# Antibody substitutions against an HTH cro/C1-type domain

An aspartate stands out at this site, sitting in a target loop where side chains from the antibody's CDR-H3 converge. The target is an HTH cro/C1-type domain-containing protein, and the binder is an antibody Fv.

Target sequence: MNIKNQTQDRQQILIDLYMQYLLNEITLGQLLAYLRKNILSMSQEQYANLVGISRRTLTDIEQDKGKLTQSVLDKVFKPLGLKAGLVPTHEHIVKKIIKPLE

Starting Fv: VH: EVQLVESGGGLVQPGGSLRLSCAASGFYIQVQAMNWVRQAPGKGLEWVGEIDGETDGTTTHYAESVKGRFTISRDDSKNSLYLQMNSLKTEDTAVYYCARMVKQRSSSGGLSKFFDPWGQGTTVTVSS VL: DIVMTQTPLSLSVTPGQPASISCKSSQSVVDSYGNTYLNWVLQKPGQSPQRLIYEVSKRHSGVPDRFSGSGSGTDFTLKISRVEAEDVGVYYCMQAVSNPTFGQGTKLEIK

Computed backbone of the complex, before any changes:
């Protein structure tokens, strides 16, 4: 199995999904659920235990139900290397930011 | 460019089976709820069913008119959605569309849901 | 399932005149968090359905501002302030609070 190709594929998936989130094409809950399942390969129960919340709370977050505190948001995204931050509300500004960053 | 392209429509006799395909591009099909919607000749739109992948398992829902006869599935590796139609009836004659149900956070902090995109449709004719 | 009822089912309008389409749901299309999942979809002749209005009153990108949606609870309205030839087609309201359901459609024609 090619370890280098797997690492590049996972990084590209993270980048692709995060760009979709920035462009408001997917929700924060959909981003979390996809990355949990496909990057970390963890069930909701396993992930909730990892980040120190109930499975019900994780399900609610992934289904975009209820309100999130910044504390919970940082806790939940920490294993994925993400933290709470500001995203521009205007799509054209987001597009200018994420267009080739080199 | 987000696109959906249906295929597999055709002529089939009552009681027969047919499998429709929907190829998705521009997004990961397992992220969003994927739907089938049909339109009988000269009639309005009728929702057929959905497949959702937001939980640990895959969840499907169906309109009562097709429950037990139709099965929705997806192949994540091919980024494709399928509709298996069994025990077909003449009233299943329609153009079948696949559609993505976008869930989006609104500027007010709430949620919205809408179909985007729709495929071009594939025609199923059930006739003796 | 939530039944969506549109009136009128057919509408013939002189260019430049307003049009109004009513949509009533058999039960609330608002979820327990206050989100309203009411959409309008347009199907132009010979084409696939296309998005028009979401969240009761919000226009999708590219939709002219002569289209407006309003309503709450179970009663909703789509208005076109000045109908143009390109507006011909069938308009459907649709709810997504549960299993999606569509109204019967309203055919808009130019007189």
């Amino acid at each position: 199995m090619n370890i280098k190709n797997q690492t590049q594929d996972r990084q590209q998936i993270l980048i692709d999904l995060y760009m979709q989130y920035l462009l408001n094409e997917i929700t924060l809950g959909q981003l979390l659920a996809y990355l949990r399942k496909n990057i970390l390969s963890m069930s909701q129960e396993q992930y909730a235990n990892l980040v120190g919340i109930s499975r019900r709370t994780l399900t609610d977050i992934e289904q975009d139900k209820g309100k999130l505190t910044q504390s919970v948001l940082d806790k939940v995204f920490k294993p994925l290397g993400l933290k709470a931050g500001l995203v521009p509300t205007h799509e054209h500004i987001v597009k200018k930011i994420i267009k080739p960053l080199e | 460019e987000v696109q959906l392209v249906e295929s597999g429509g055709g002529l089939v006799q009552p009681g027969g089976s047919l499998r429709l395909s929907c190829a998705a591009s521009g997004f990961y099909i397992q992220v969003q709820a994927m739907n089938w919607v049909r339109q009988a000749p000269g009639k309005g739109l009728e929702w057929v069913g959905e497949i959702d992948g937001e939980t640990d398992g895959t969840t499907t829902h169906y309109a009562e008119s097709v429950k037990g006869r139709f099965t929705i599935s997806r192949d994540d590796s091919k980024n494709s959605l399928y509709l298996q139609m069994n025990s077909l009836k003449t009233e299943d004659t329609a153009v079948y569309y696949c559609a993505r149900m976008v869930k989006q956070r609104s500027s007010s902090g709430g949620l919205s849901k809408f179909f985007d995109p729709w495929g071009q449709g594939t025609t199923v004719t059930v006739s003796s | 399932d939530i039944v969506m009822t549109q009136t009128p089912l057919s509408l013939s309008v002189t260019p430049g005149q307003p049009a109004s389409i009513s949509c009533k749901s058999s039960q609330s299309v608002v979820d327990s968090y206050g989100n309203t999942y009411l959409n309008w979809v347009l199907q132009k002749p010979g084409q696939s359905p296309q998005r028009l209005i979401y969240e009761v009153s919000k226009r999708h990108s590219g939709v002219p501002d002569r289209f407006s949606g309003s309503g709450s609870g179970t009663d909703f309205t789509l208005k076109i302030s000045r109908v143009e030839a390109e507006d011909v087609g069938v308009y459907y309201c649709m709810q997504a609070v549960s299993n999606p359901t569509f109204g019967q459609g309203t055919k808009l024609e130019i007189k």

Numbering runs sequentially along each chain, which makes that aspartate Asp64. All structures and binding outcomes here are computer predictions, not measurements. Each design is built on and compared with the baseline, the best design so far.

## 1. Heavy-chain F27Y and L111G

Heavy-chain Phe27 in CDR-H1 grazes target Gln20, and Leu111 in CDR-H3 rests against target Asp64. In the prediction, F27Y with L111G appears to impair binding severely, so the baseline stands. No reliable bound structure emerges. Glycine may cost packing and loosen the loop, but its effect cannot be separated from the tyrosine's.

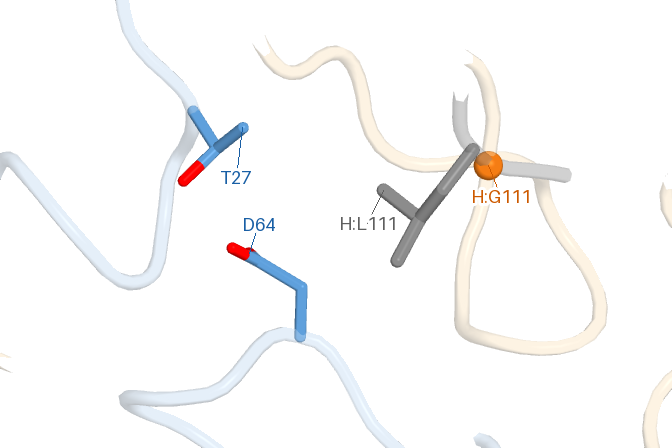
Heavy-chain L111G, with the old residue in gray, the new one in orange, and target Thr27 and Asp64 in blue. Here and below, any dashes link polar atoms that lie close in one sampled model; the text follows the consensus of the predictions, so the two can differ.

## 2. Heavy-chain Q30L and R105P

Heavy-chain Gln30 in CDR-H1 lies against target Tyr34 and hydrogen-bonds to it. Arg105 in CDR-H3 forms a salt bridge with target Asp64, while its backbone bonds to target Asn24. Should Q30L and R105P be adopted, the target is expected to be held far more weakly, and neither is kept. The model cannot place this variant with confidence. Leucine's side chain cannot hydrogen-bond, and proline removes a charge and constrains the backbone, so either could be responsible.

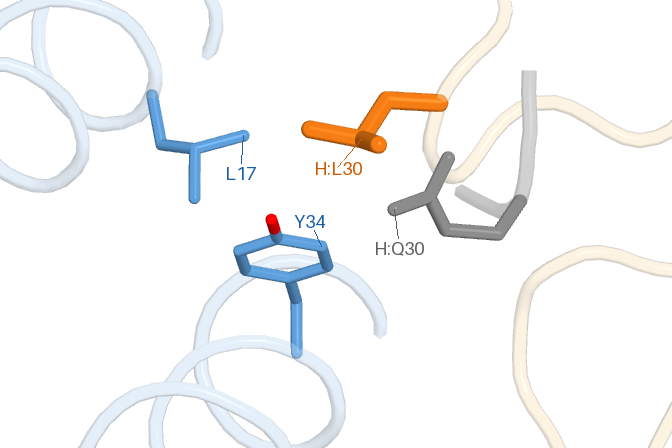
Heavy-chain Q30L beside target Leu17 and Tyr34.

## 3. Heavy-chain T55E

Heavy-chain Thr55 in CDR-H2 hydrogen-bonds through its backbone to target Lys37. If you make T55E, predicted binding stays about where it was, and the baseline keeps threonine. Glutamate makes the same backbone bond, which probably explains why the side chain swap matters little.

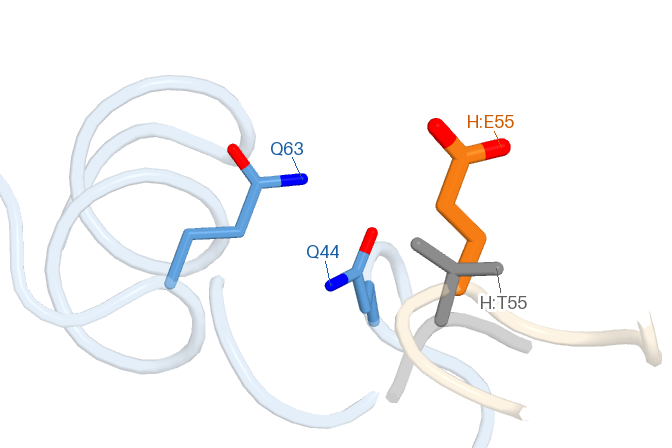
Heavy-chain T55E with target Gln44 and Gln63.

## 4. Heavy-chain D56N, Q104L and L111M

Heavy-chain Asp56 in CDR-H2 pairs with target Arg36, lies against Ser43 and Gln44, and bonds to the Gln44 backbone. In CDR-H3, Gln104 touches target Asn24 and Leu111 touches target Asp64. Together, the substitutions appear to impair modelled binding greatly and are dropped. The new contacts are uncertain. Neutralizing the partner of target Arg36 is a plausible cost, although D56N is not tested alone.

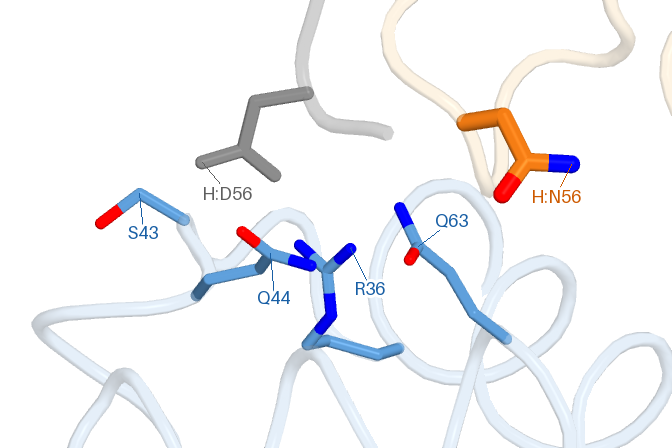
Heavy-chain D56N, laid onto the baseline's pose, with target Arg36, Ser43, Gln44 and Gln63.

## 5. Heavy-chain K103N, R105L and L111K

Heavy-chain Lys103 in CDR-H3 lies along target Thr27 and Gln30 and bonds to the backbone of target Gln63. Both it and heavy-chain Arg105 form salt bridges with target Asp64, which heavy-chain Leu111 also touches. Should all three substitutions be adopted, the predicted hold on the target will be much weaker, so the baseline is unchanged. There is no dependable complex to inspect, but a lysine at 111 seemingly cannot make up for the charges removed.

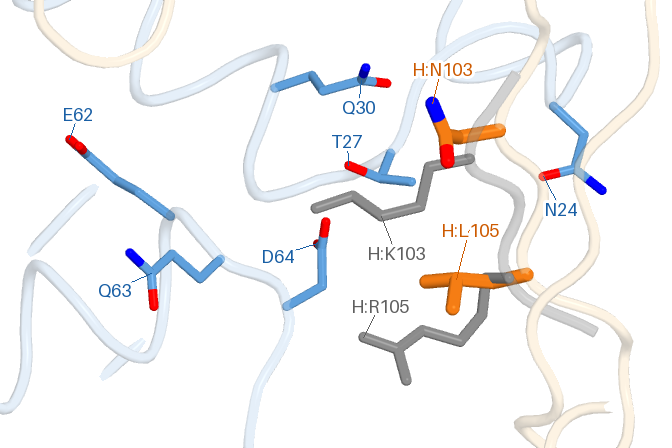
Heavy-chain K103N and R105L among target Asn24, Thr27, Gln30, Gln63 and Asp64.

## 6. Heavy-chain E54A and Q104P

Heavy-chain Glu54 in CDR-H2 only brushes target Lys37 and Gln63, while heavy-chain Gln104 rests on target Asn24. If you make E54A and Q104P, computed binding goes down sharply, and both are discarded. No trustworthy pose results, and the modest original contacts do not explain so large a loss. Proline may distort CDR-H3, or the glutamate's charge may matter at a distance.

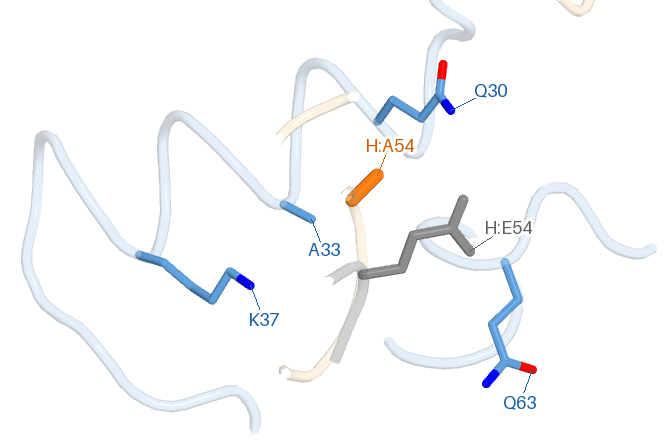
Heavy-chain E54A near target Gln30, Ala33, Lys37 and Gln63.

## 7. Heavy-chain Y28R and R105L, light-chain Y33F

Heavy-chain Tyr28 in CDR-H1 hydrogen-bonds to target Asp16 and nestles against it, Leu17 and Tyr34. Heavy-chain Arg105 engages target Asn24 and Asp64, and light-chain Tyr33 in CDR-L1 covers target Lys65 and Gly66. The combination appears to weaken predicted binding drastically and is not kept. Its placement on the target is unresolved. Losing the ring at 28 or the charge at 105 could each hurt, and Y33F cannot be judged separately.

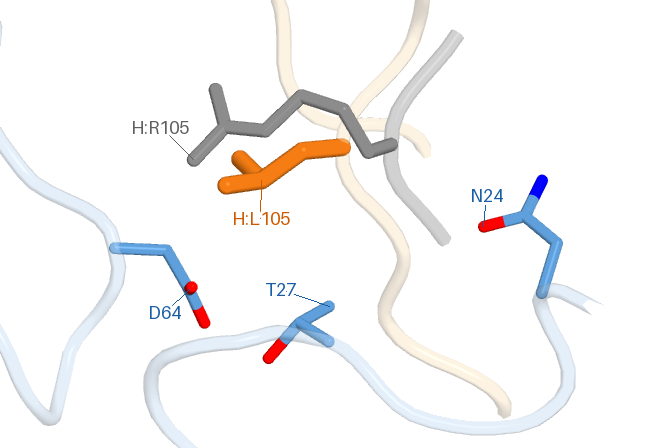
Heavy-chain R105L, laid onto the baseline's pose, with target Asn24, Thr27 and Asp64.

## 8. Heavy-chain G53K, K103V and R105E

The backbone of heavy-chain Gly53 in CDR-H2 bonds to target Lys37, and heavy-chain Lys103 and Arg105 pair with target Asp64. Should these substitutions be adopted, the target is predicted to be held far more loosely, so the baseline stays. The model settles on no convincing arrangement. Repulsion is a reasonable guess, since the design puts lysine near target Lys37 and glutamate near target Asp64.

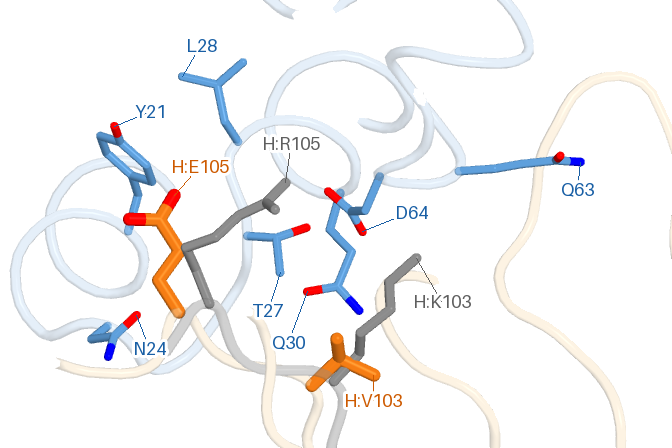
Heavy-chain K103V and R105E with target Asn24, Thr27, Gln30, Gln63 and Asp64.

## 9. Heavy-chain K103R, light-chain Y33E

Heavy-chain Lys103 contacts target Thr27, Gln30, Gln63 and Asp64, and light-chain Tyr33 lies over target Lys65 and Gly66. If you make K103R and Y33E, predicted binding goes up, and both enter the baseline.

The arginine keeps the contact with target Gln30 and the Asp64 salt bridge, and bonds to the backbone of Glu62 in place of Gln63. The glutamate rests against target Lys65 and gains a hydrogen bond to the Gly66 backbone. An acid may suit that lysine-bearing loop, though this design isolates neither substitution.

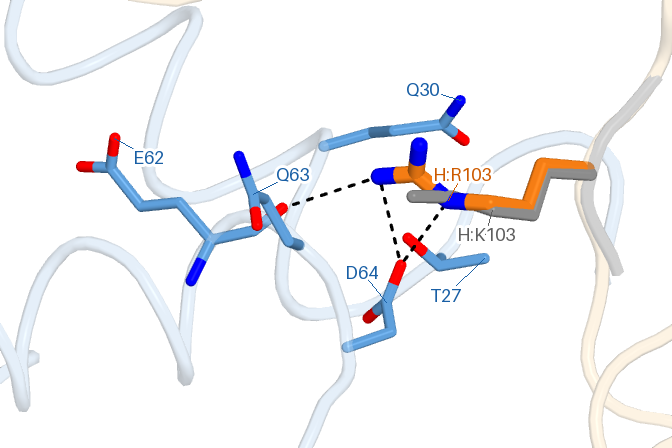
Heavy-chain K103R with target Thr27, Gln30, Glu62, Gln63 and Asp64.

## 10. Heavy-chain Y28N and L111V

Heavy-chain Tyr28 bonds to target Asp16 and sits against Leu17 and Tyr34, while heavy-chain Leu111 meets target Asp64. Y28N with L111V appears to impair computed binding, and the pair is set aside. The asparagine only skims target Tyr34, the valine hardly reaches Asp64, and heavy-chain Asp56 loses its packing against target Ser43. The shorter side chains probably leave the interface less well filled.

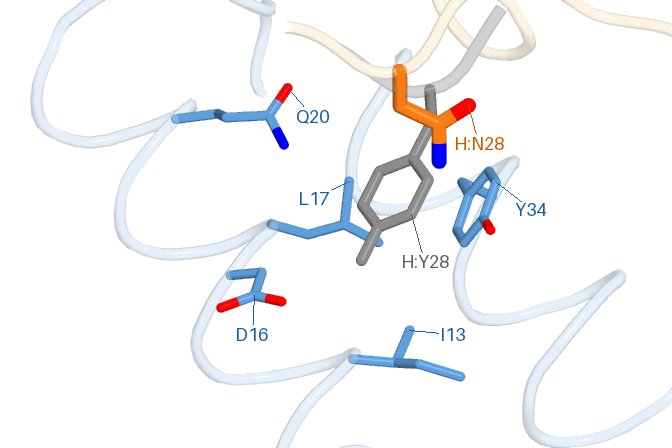
Heavy-chain Y28N facing target Ile13, Asp16, Leu17, Gln20 and Tyr34.

## 11. Heavy-chain R103K, R105K and L111I

Heavy-chain Arg103 contacts target Gln30, Glu62 and Asp64. Heavy-chain Arg105 now bonds to target Asn24 and the Asp64 backbone, and heavy-chain Leu111 leans on that aspartate. Should these substitutions be adopted, the target is expected to be held about equally tightly, and the baseline does not change.

Heavy-chain Lys103 keeps the salt bridge, Ile111 the packing, and Lys105 its backbone bond to target Asn24. Positions 104 and 105 lose hydrogen bonds to the target's backbone, but preserving charge and bulk seems to be enough.

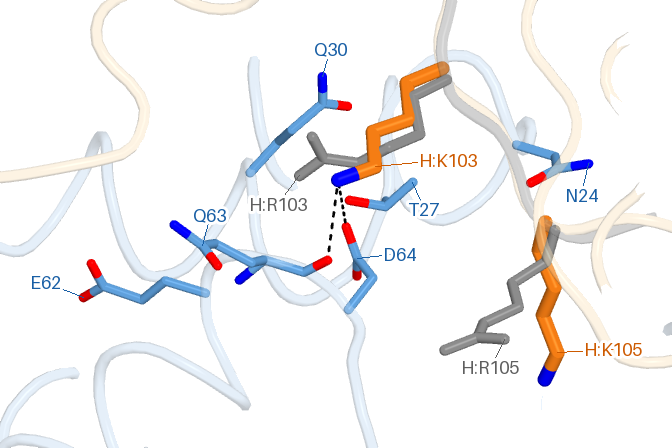
Heavy-chain R103K and R105K with target Asn24, Thr27, Gln30, Glu62, Gln63 and Asp64.

## 12. Heavy-chain T55G

Heavy-chain Thr55 still uses its backbone to bond to target Lys37. If you make T55G, modelled binding goes up greatly, and this becomes the baseline.

The glycine backbone bonds to target Arg36, and heavy-chain Gln30 gains a hydrogen bond to target Asn38. Because threonine and glutamate perform alike here, the likely advantage is glycine's freedom to adopt backbone angles that let CDR-H2 settle against the target helix.

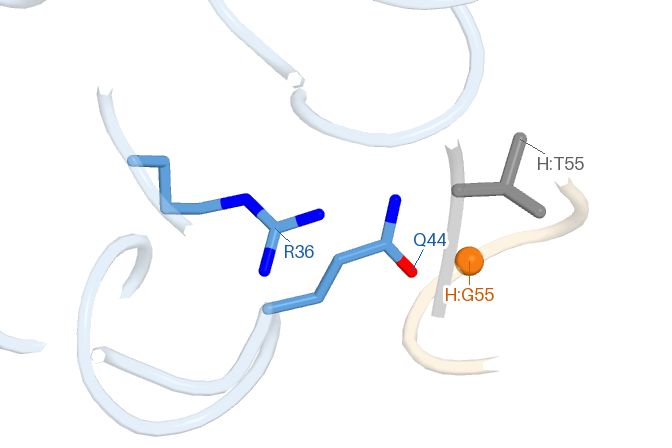
Heavy-chain T55G beside target Arg36 and Gln44.

## 13. Heavy-chain D56I and R105H

Heavy-chain Asp56 engages target Arg36, Ser43 and Gln44, while the backbone of heavy-chain Arg105 bonds to target Asn24. D56I with R105H appears to impair predicted binding severely, and neither is retained.

The histidine keeps that backbone bond and adds contacts with target Thr27 and the Leu28 backbone. The isoleucine merely grazes target Gln63, and heavy-chain Gln30 and Gly55 lose their bonds to target Asn38 and Arg36. This points toward position 56 without clearing R105H.

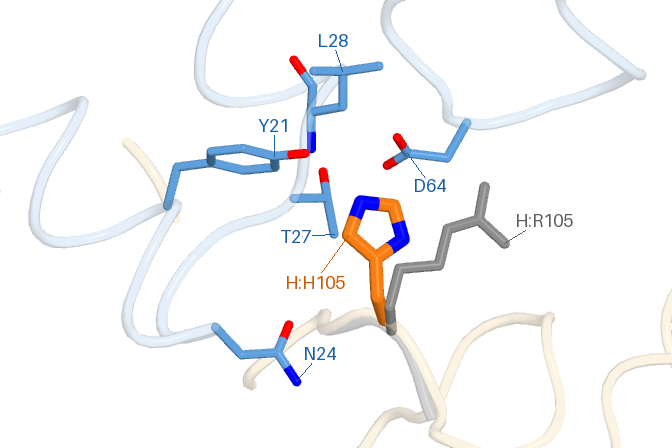
Heavy-chain R105H with target Tyr21, Asn24, Thr27, Leu28 and Asp64.

## 14. Heavy-chain R103K

Heavy-chain Arg103 touches target Gln30, bonds to the Glu62 backbone and pairs with Asp64. Should R103K be adopted, the computed hold on the target will be about the same, so arginine stays in the baseline.

Lysine preserves the salt bridge and adds packing against target Thr27. The Glu62 bond disappears, as does one from the backbone of heavy-chain Val31 to target Gln30. Either positive residue seems to serve, which suggests that light-chain Y33E drives the gain in design 9.

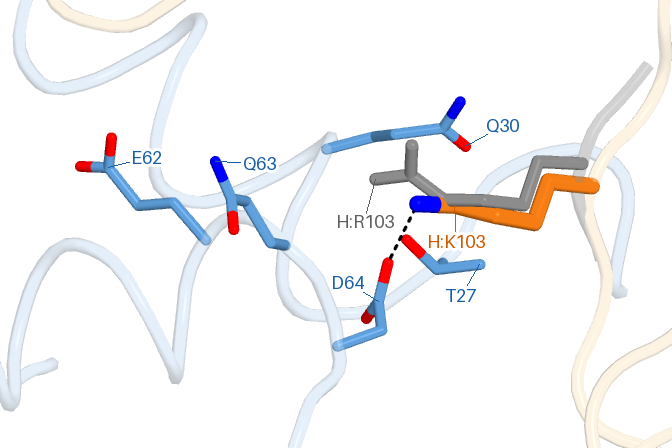
Heavy-chain R103K near target Thr27, Gln30, Glu62, Gln63 and Asp64.

## 15. Heavy-chain D56S

Heavy-chain Asp56 forms a salt bridge with target Arg36 and fits against Ser43 and Gln44. If you make D56S, predicted binding goes down, and aspartate is kept.

Serine makes only slight contact, with target Gln63. Heavy-chain Gln30 and Gly55 again lose their bonds to target Asn38 and Arg36, although heavy-chain Glu54 picks up target Tyr34 and Asn38. The carboxylate probably anchors CDR-H2, consistent with the designs carrying asparagine or isoleucine here.

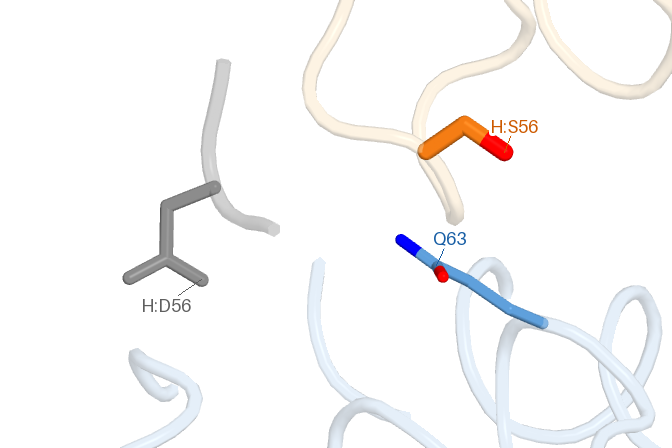
Heavy-chain D56S near target Gln63, with the old binder laid onto the new pose.

## 16. Heavy-chain Q32P, G53D and R103K

Heavy-chain Gln32 in CDR-H1 hydrogen-bonds to target Gln30 and the Glu25 backbone. Heavy-chain Gly53 has no consistent contact in this baseline, and heavy-chain Arg103 pairs with target Asp64. Together, the substitutions appear to improve predicted binding, and all are carried forward.

Heavy-chain Asp53 forms a salt bridge with target Lys37, heavy-chain Asp56 gains one with target Arg55, and the lysine keeps the one with Asp64. The proline scarcely meets target Gln30, and heavy-chain Val31 and Gln104 also lose hydrogen bonds. The new charge pairs may outweigh these losses, but the contributions of G53D and Q32P cannot be separated.

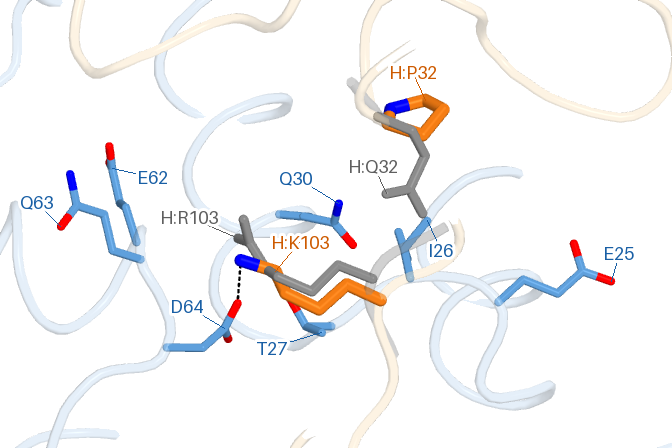
Heavy-chain R103K and Q32P with target Glu25, Thr27, Gln30, Glu62 and Asp64.

## The resulting design

Design 16 is the best overall and is predicted to bind far better than the starting Fv, with a confidently modelled interface. It carries heavy-chain Q32P, G53D and T55G and light-chain Y33E, while heavy-chain position 103 is back to lysine.

Final Fv: VH: EVQLVESGGGLVQPGGSLRLSCAASGFYIQVPAMNWVRQAPGKGLEWVGEIDDEGDGTTTHYAESVKGRFTISRDDSKNSLYLQMNSLKTEDTAVYYCARMVKQRSSSGGLSKFFDPWGQGTTVTVSS VL: DIVMTQTPLSLSVTPGQPASISCKSSQSVVDSEGNTYLNWVLQKPGQSPQRLIYEVSKRHSGVPDRFSGSGSGTDFTLKISRVEAEDVGVYYCMQAVSNPTFGQGTKLEIK

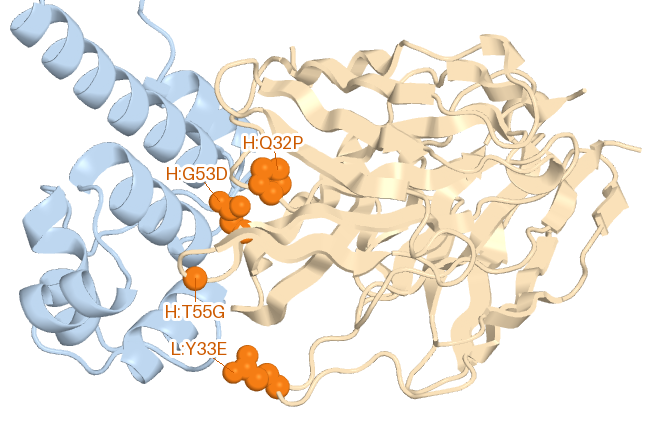
The whole final complex, with the target in pale blue, the binder in pale orange and side chains that differ from the start as orange spheres.

## What this target wants

The predictions favor an acidic CDR-H2 facing the target's basic residues. Heavy-chain Asp56, paired with target Arg36 and Arg55, has direct support, as does glycine at heavy-chain 55. Heavy-chain Asp53 suits target Lys37, though it is tested only in combination.

Around target Asp64, they favor a positive CDR-H3, with lysine or arginine at heavy-chain 103 and 105 and leucine or isoleucine at 111. Glutamate at light-chain 33 seems to suit target Lys65 and Gly66. In CDR-H1, heavy-chain Tyr28, Gln30 and Val31 supply aromatic, polar and aliphatic contacts around target Tyr34.

The clearest thing to avoid is removing the charge at heavy-chain 56. On evidence from combined substitutions, the predictions also disfavor neutral or acidic residues at heavy-chain 103 and 105, proline at 104 or 105, loss of the ring at 28, and a smaller side chain at 111.